The surface that the nanobody covered on its target, a bacterial HicA family toxin from a type II toxin-antitoxin system, was a largely polar patch of strands, loops and helix ends. It was rich in histidines and charged residues, with a few exposed aliphatic side chains. All structures and binding outcomes described here were computed, and none of the binders was made or tested.

Target sequence: MMRSKHPNKELEAAIRYAELHGWTVHMRPRGKTWGILVCPIKEHGNHLKSIHATPGRPENRAREIRRLVDRCKTETP

Starting nanobody: QVQLVESGGGLVQAGGSLRLSCAASGRSISLYNVGWFRQAPGKERDIVAAILMTDNDKYYADSVKGRFTISRDNAKNTVYLQMNSLKPEDTAVYYCNAYDTSGKTFEYGSSWGQGTQVTVSS

Co-folded model of the target and the binder:
Amino acid sequence: MMRSKHPNKELEAAIRYAELHGWTVHMRPRGKTWGILVCPIKEHGNHLKSIHATPGRPENRAREIRRLVDRCKTETP
Amino acid sequence: QVQLVESGGGLVQAGGSLRLSCAASGRSISLYNVGWFRQAPGKERDIVAAILMTDNDKYYADSVKGRFTISRDNAKNTVYLQMNSLKPEDTAVYYCNAYDTSGKTFEYGSSWGQGTQVTVSS
Repeated sequence: MMRSKHPNKELEAAIRYAELHGWTVHMRPRGKTWGILVCPIKEHGNHLKSIHATPGRPENRAREIRRLVDRCKTETP
Repeated sequence: QVQLVESGGGLVQAGGSLRLSCAASGRSISLYNVGWFRQAPGKERDIVAAILMTDNDKYYADSVKGRFTISRDNAKNTVYLQMNSLKPEDTAVYYCNAYDTSGKTFEYGSSWGQGTQVTVSS
């Protein structure tokens, strides 16, 4: 099932990057949290990232997503 | 570096309750996603529940939804797992794990505690 796009283009791009690396998006129906990115590695069960709908610094949030995805690729379970 | 000590395990009859504690030192526990994992003999370590550092969002494995509750007490620097309606299949060593998804701590990798045994007799 296709998810809604994030309203911020830089965050949407970072989320798509995460999805290319196997991460999934769990949408949230209300509050500050738009969705949660979930790591595909079973042993990384608490590698979860909340994504806000209107972050104050979306460039920083997008960079954090990319770095987290890259870091998880190299971490031993 | 954060250091974690689990406690509260023990032997309990099916249907009983236990509360596990994950006490942190060295850093504030609020800087991390904290997860409870469990590992039974011959099985892989699996996520049970997690509480996220942002917005206090929570995650539960399907097998424990409605029975287990994760919570955080920042004043005590501790994360709890309240386990109700325990079943023999909940028998395992339970571990807590802290992971900084923001990079603010400059720690790389996860921090694990030593584990606490939970045994549920039928």

Residues were numbered sequentially along each chain, without an antibody numbering scheme. At the start, the nanobody's CDR2 lay against the toxin's strands around Ile36, Leu48, Ser50 and His52. CDR1, CDR3 and part of the framework surrounded the toxin loop at Gly45 and Asn46, and CDR3 also reached the toxin's Glu75. Each variant was built on the best design so far and compared with it.

The first variant, with leucine in place of Gly109 in CDR3, ranked far worse. The glycine backbone had made a hydrogen bond to the toxin's Glu75, whereas the variant could not be placed reliably on the target. Glycine needs little room and permits unusual backbone angles, and either property may have mattered. The starting design was retained.

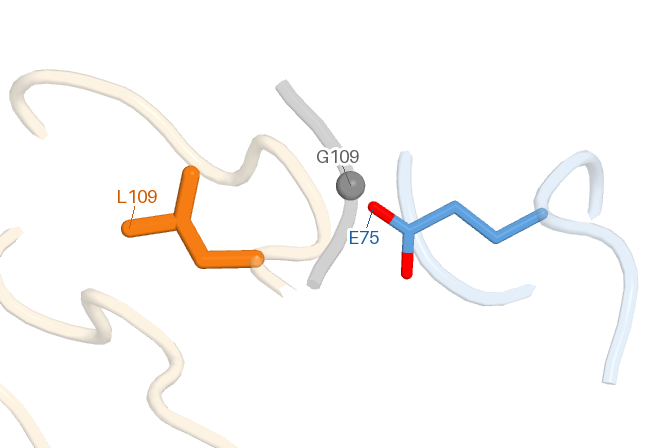
Leucine in place of Gly109, overlaid on the earlier pose near the toxin's Glu75, with the old side chain in gray, the new in orange and target residues in blue. Only one of the repeated predictions is pictured each time, with dashes for its possible hydrogen bonds; the text counts only contacts that most of the models share.

With valine in place of Leu52 in CDR2 and arginine in place of Tyr99 in CDR3, predicted affinity increased. Valine lay against the toxin's Ile36 and Leu48, as leucine had. The tyrosine had touched the toxin's His47 and Leu68 and made a hydrogen bond to Glu75. Arginine instead formed a salt bridge with Glu75, bonded to the backbone of His44 and rested against Asn46 and His47. Charge pairing was a plausible source of the gain, although the changes were not separated and neighboring contacts also shifted. Both were carried forward.

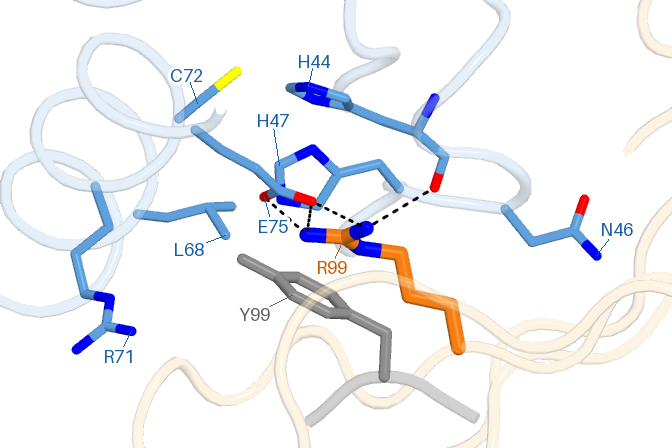
Arginine in place of Tyr99, with toxin residues including His44, Asn46, His47 and Glu75.

Leucine in place of Lys58, in CDR2, also ranked better and was kept. The lysine had only grazed the toxin's Arg28 and Ile36, while the leucine made a hydrogen bond to Arg28 through its own backbone. Since the new side chain took no part in that bond, the benefit may have come from removing a positive charge near the arginine and letting the backbone settle.

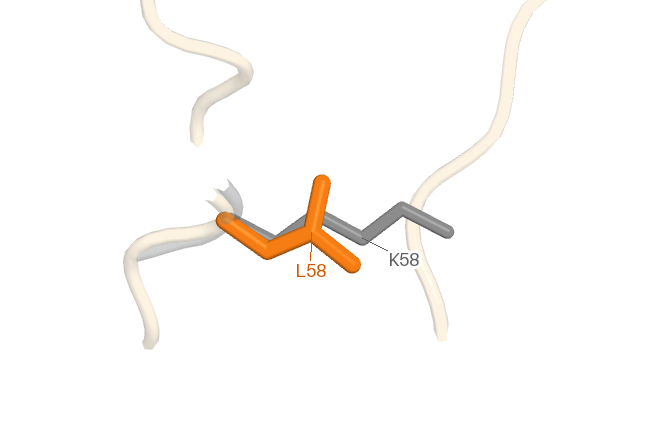
Leucine in place of Lys58, with no toxin residue near enough to be drawn.

Glutamate in place of Asp55 in CDR2 left predicted affinity about the same. The aspartate had made a hydrogen bond to the toxin's His52, and the longer glutamate lay against Ser50 and His52 without that bond. Keeping the negative charge may have made the extra length tolerable. The best design so far retained aspartate.

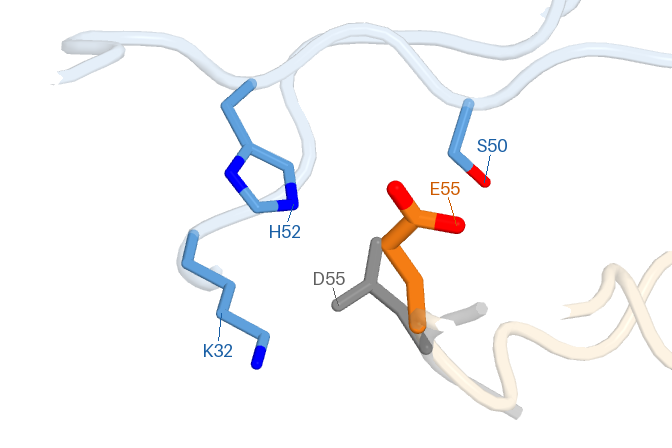
Glutamate in place of Asp55, beside the toxin's Lys32, Ser50 and His52.

A variant with methionine in place of Asn97 and proline in place of Tyr108, both in CDR3, ranked far worse and was dropped. Asn97 had rested on the toxin's Gly45 and made hydrogen bonds to both the backbone and side chain of Asn46, while Tyr108 had touched Glu75. No dependable binding pose emerged. Methionine lacks the amide group of asparagine and proline restricts the backbone, so either could have been responsible.

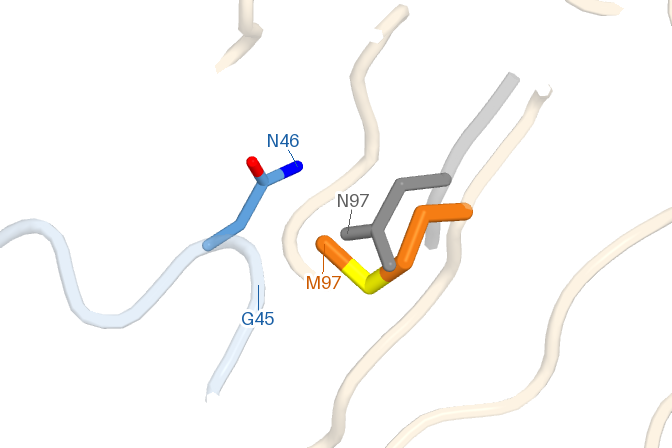
Methionine in place of Asn97, near the toxin's Gly45 and Asn46.

Predicted affinity decreased with phenylalanine in place of Thr101 in CDR3. The threonine had sat against the toxin's His47, and the ring lay against Leu68 instead. This new hydrophobic contact apparently did not repay the cost of accommodating a bulkier residue, and threonine stayed.

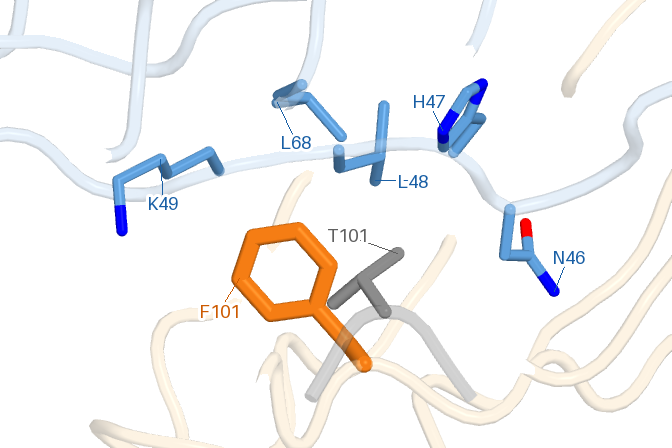
Phenylalanine in place of Thr101, with toxin residues including His47 and Leu68.

The next variant had isoleucine in place of Val34 in CDR1, threonine in place of Asp57 and histidine in place of Tyr59 in CDR2, and proline in place of Phe106 in CDR3. It ranked better. Thr57 kept a hydrogen bond to the toxin's Thr33 and added packing against Arg28 and Ile36, as suits a side chain bearing both a hydroxyl and a methyl group. The bond that Asp57 had made to the toxin's Ser50 passed to the nanobody's Asp55. His59 stayed against the toxin's His26 and Ile36 but lost the tyrosine's contact with Val38. Before and after, residue 34 merely brushed the toxin's Asn46, and residue 106 had no lasting contact. No single change could be credited, and all four were carried forward.

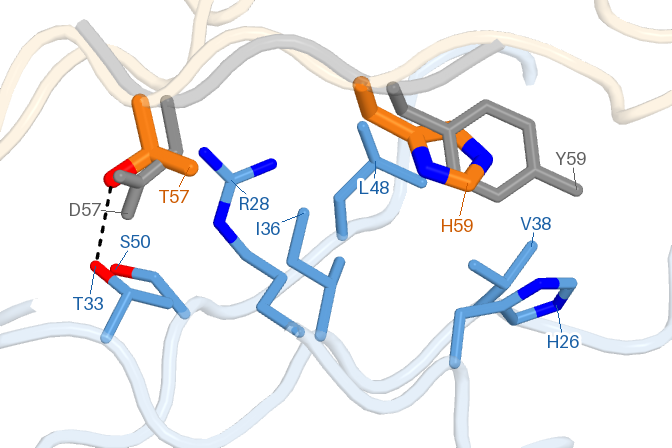
Threonine in place of Asp57 and histidine in place of Tyr59, with toxin residues including His26, Arg28, Thr33 and Ile36.

With asparagine in place of Asp55, predicted affinity fell sharply. The aspartate had made hydrogen bonds to the toxin's Ser50 and His52, whereas asparagine bonded to Thr33 and Ser50 and lost His52. The two side chains are nearly the same shape, so this result, together with the earlier tolerance of glutamate, suggested that a negative charge beside His52 mattered. Aspartate remained.

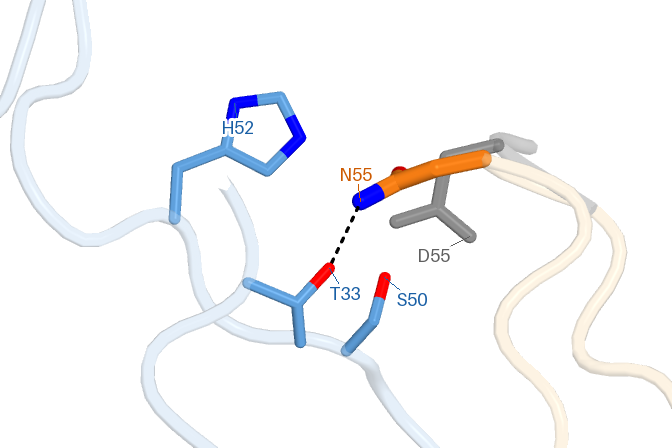
Asparagine in place of Asp55, beside the toxin's Thr33, Ser50 and His52.

The reverse exchange at another site, aspartate in place of Asn97, ranked far worse and was discarded. The asparagine's hydrogen bonds to the toxin's Asn46 gave way to a complex with no convincing arrangement. An amide both donates and accepts hydrogen bonds, while a carboxylate only accepts them and is costly to bury. This position therefore seemed to need the neutral amide.

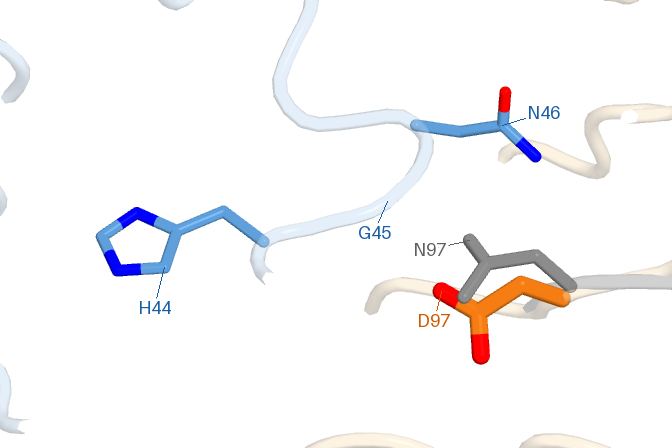
Aspartate in place of Asn97, overlaid on the earlier pose near the toxin's His44, Gly45 and Asn46.

Glutamate in place of His59, combined with threonine in place of Ser110 in CDR3, brought a large decrease in predicted affinity. His59 had lain against the toxin's His26 and Ile36, and Ser110 had bonded to the backbone of His44. The variant's position on the toxin was uncertain. A carboxylate may have been a poor substitute for a ring beside Ile36, but branching at position 110 could also have interfered. Neither change was kept.

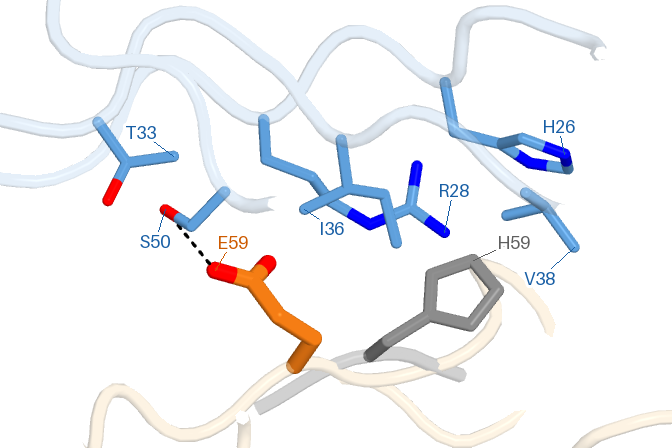
Glutamate in place of His59, with toxin residues including His26, Arg28 and Ile36.

Another variant carried alanine in place of Ile34, threonine in place of Asp55, leucine in place of Arg99 and isoleucine in place of Gly109. It ranked far worse and was set aside. With no trustworthy pose, only the old contacts offered clues. The changes removed the carboxylate facing the toxin's Ser50 and His52 and the arginine paired with Glu75, and also altered residues that had lightly touched Asn46 and Glu75. Their separate costs could not be assigned.

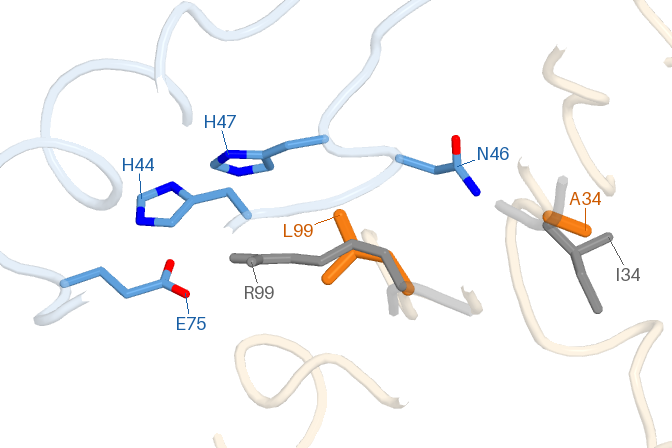
Leucine in place of Arg99 and alanine in place of Ile34, overlaid on the earlier pose near the toxin's His44, Asn46, His47 and Glu75.

Predicted affinity decreased steeply with tyrosine in place of Arg99 and arginine in place of Gly109. The tyrosine touched the toxin's His47 and Leu68 and made hydrogen bonds to Arg71 and Glu75, but the salt bridge and the bond to the His44 backbone were gone. Arg109 found no steady partner, where glycine had skimmed Glu75. Elsewhere, the nanobody's Glu44 came close to the like-charged Glu43 of the toxin, and its Thr57 lost the bond to Thr33. Moving the positive charge along CDR3 did not appear to preserve its role, and both changes were rejected.

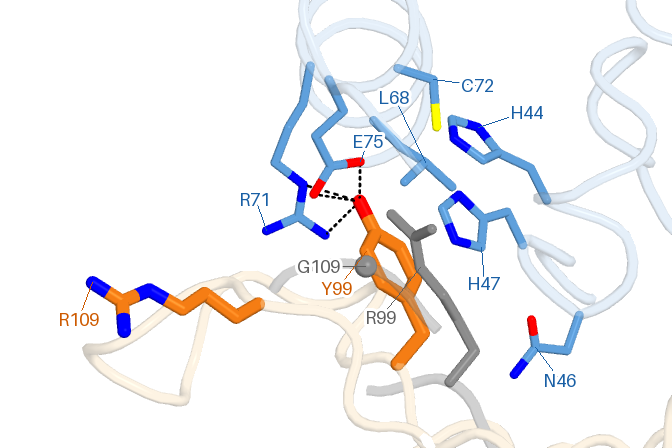
Tyrosine in place of Arg99 and arginine in place of Gly109, with toxin residues including His44, His47, Arg71 and Glu75.

A variant with glutamine in place of Gly35 in CDR1, leucine in place of Val52, serine in place of Asp55 and isoleucine in place of Asn97 ranked far worse. It had no well-defined pose and was not pursued. Gly35 had been just within reach of the toxin's Asn46, and Val52 of Leu48 and Ser50. Losing the charge at 55 and the amide at 97 were likely causes, given the earlier single changes, though glutamine might also have crowded Asn46.

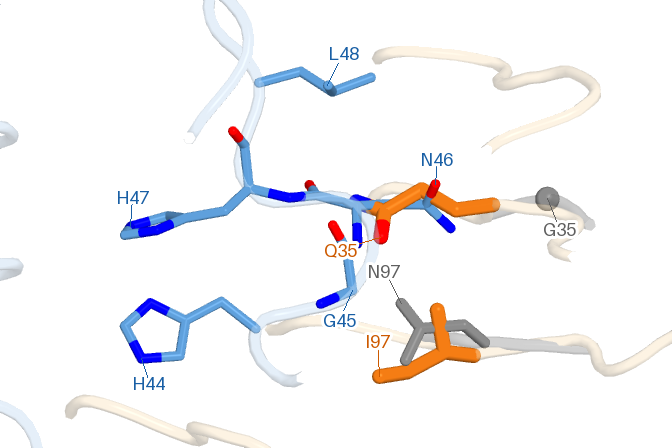
Isoleucine in place of Asn97 and glutamine in place of Gly35, overlaid on the earlier pose beside the toxin's His44 to Leu48.

Threonine in place of His59 was enough to lower predicted affinity greatly. Histidine had rested against the toxin's His26 and Ile36, as tyrosine had before it, but the threonine variant could not be positioned with confidence. A flat ring probably covered these residues in a way that a short, branched side chain could not. Histidine was retained.

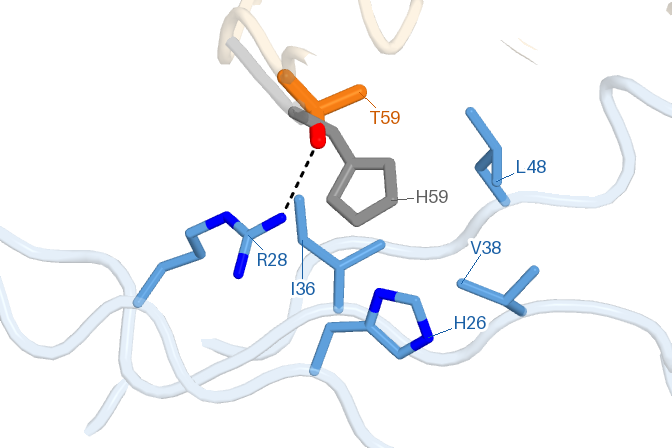
Threonine in place of His59, with toxin residues including His26 and Ile36.

With arginine in place of Ser110, predicted affinity increased. Serine had bonded only to the backbone of the toxin's His44. Arginine lay along Glu43 and His44, made hydrogen bonds to the backbones of Glu43 and Thr76, and formed a salt bridge with Glu75. Its length and positively charged, hydrogen-donating tip seemed well matched to this acidic region. The nanobody's Asp55 also regained a bond to the toxin's Thr33, and the variant became the best design so far.

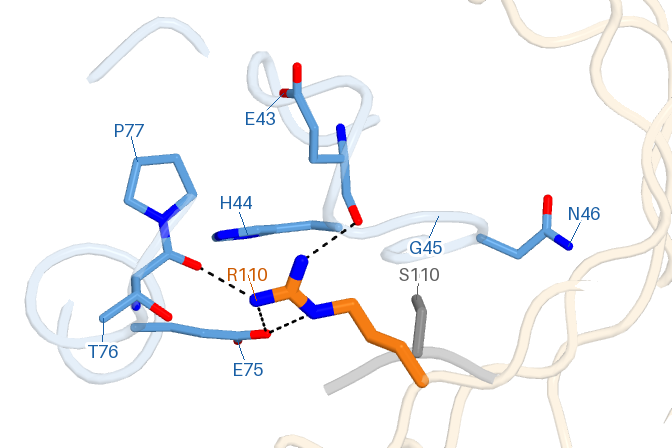
Arginine in place of Ser110, with toxin residues including Glu43, His44, Glu75 and Thr76.

Glutamate in place of Asp55, tyrosine in place of His59, lysine in place of Arg99 and phenylalanine in place of Arg110 together ranked far worse. Glu55 kept the bond to the toxin's His52 but lost those to Thr33 and Ser50, while Tyr59 added Leu48 to the ring's contacts. Lys99 still touched the toxin's Asn46 and His47 but made none of the arginine's polar bonds, and Phe110 had no persistent contact. Glutamate and tyrosine had been tolerated earlier, so the loss of the salt bridges to Glu75 was the likeliest explanation, although it was not isolated. None of these changes was kept.

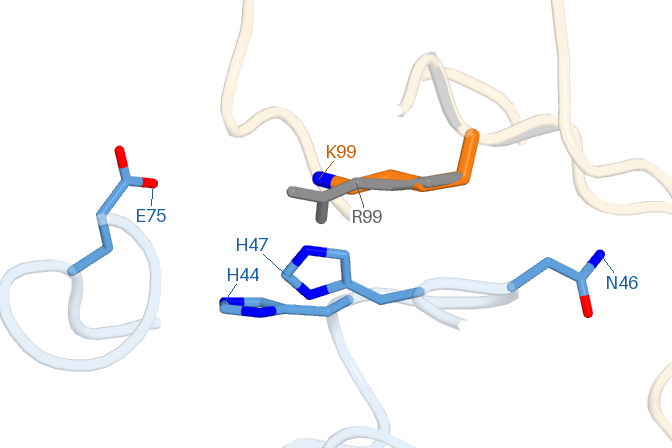
Lysine in place of Arg99, with the toxin's His44, Asn46, His47 and Glu75.

The best design overall was the variant that introduced Arg110, which also carried Ile34, Val52, Thr57, Leu58, His59, Arg99 and Pro106. It ranked far better than the starting nanobody, and its interface was predicted with confidence.

Final nanobody: QVQLVESGGGLVQAGGSLRLSCAASGRSISLYNIGWFRQAPGKERDIVAAIVMTDNTLHYADSVKGRFTISRDNAKNTVYLQMNSLKPEDTAVYYCNARDTSGKTPEYGRSWGQGTQVTVSS

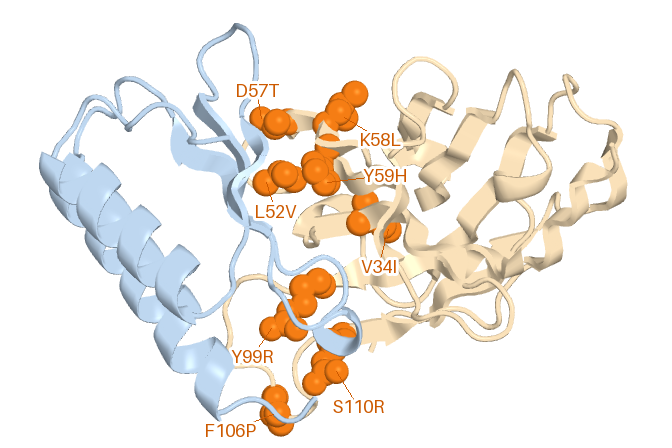
The whole final complex, with the toxin in pale blue, the nanobody in pale orange and the side chains that differ from the start as orange spheres.

The predictions favored a binder that gripped the toxin's Asn46 loop with a neutral amide at position 97 and met Glu75 and the nearby backbone with arginines at 99 and 110. The nanobody's Asn33, Phe37 and Trp112 supported that grip, and its Asp46 paired with the toxin's Lys42, though these positions were never varied. In CDR2, the preferred arrangement was a carboxylate at 55 facing the toxin's Ser50 and His52, a ring at 59 against His26 and Ile36, and leucine rather than lysine at 58 near Arg28. Threonine at 57 fitted between them but was never tested alone. The predictions argued against removing the charge at 55, replacing the amide at 97, giving up the ring at 59 or the salt bridges to Glu75, and adding bulk at 101 or 109.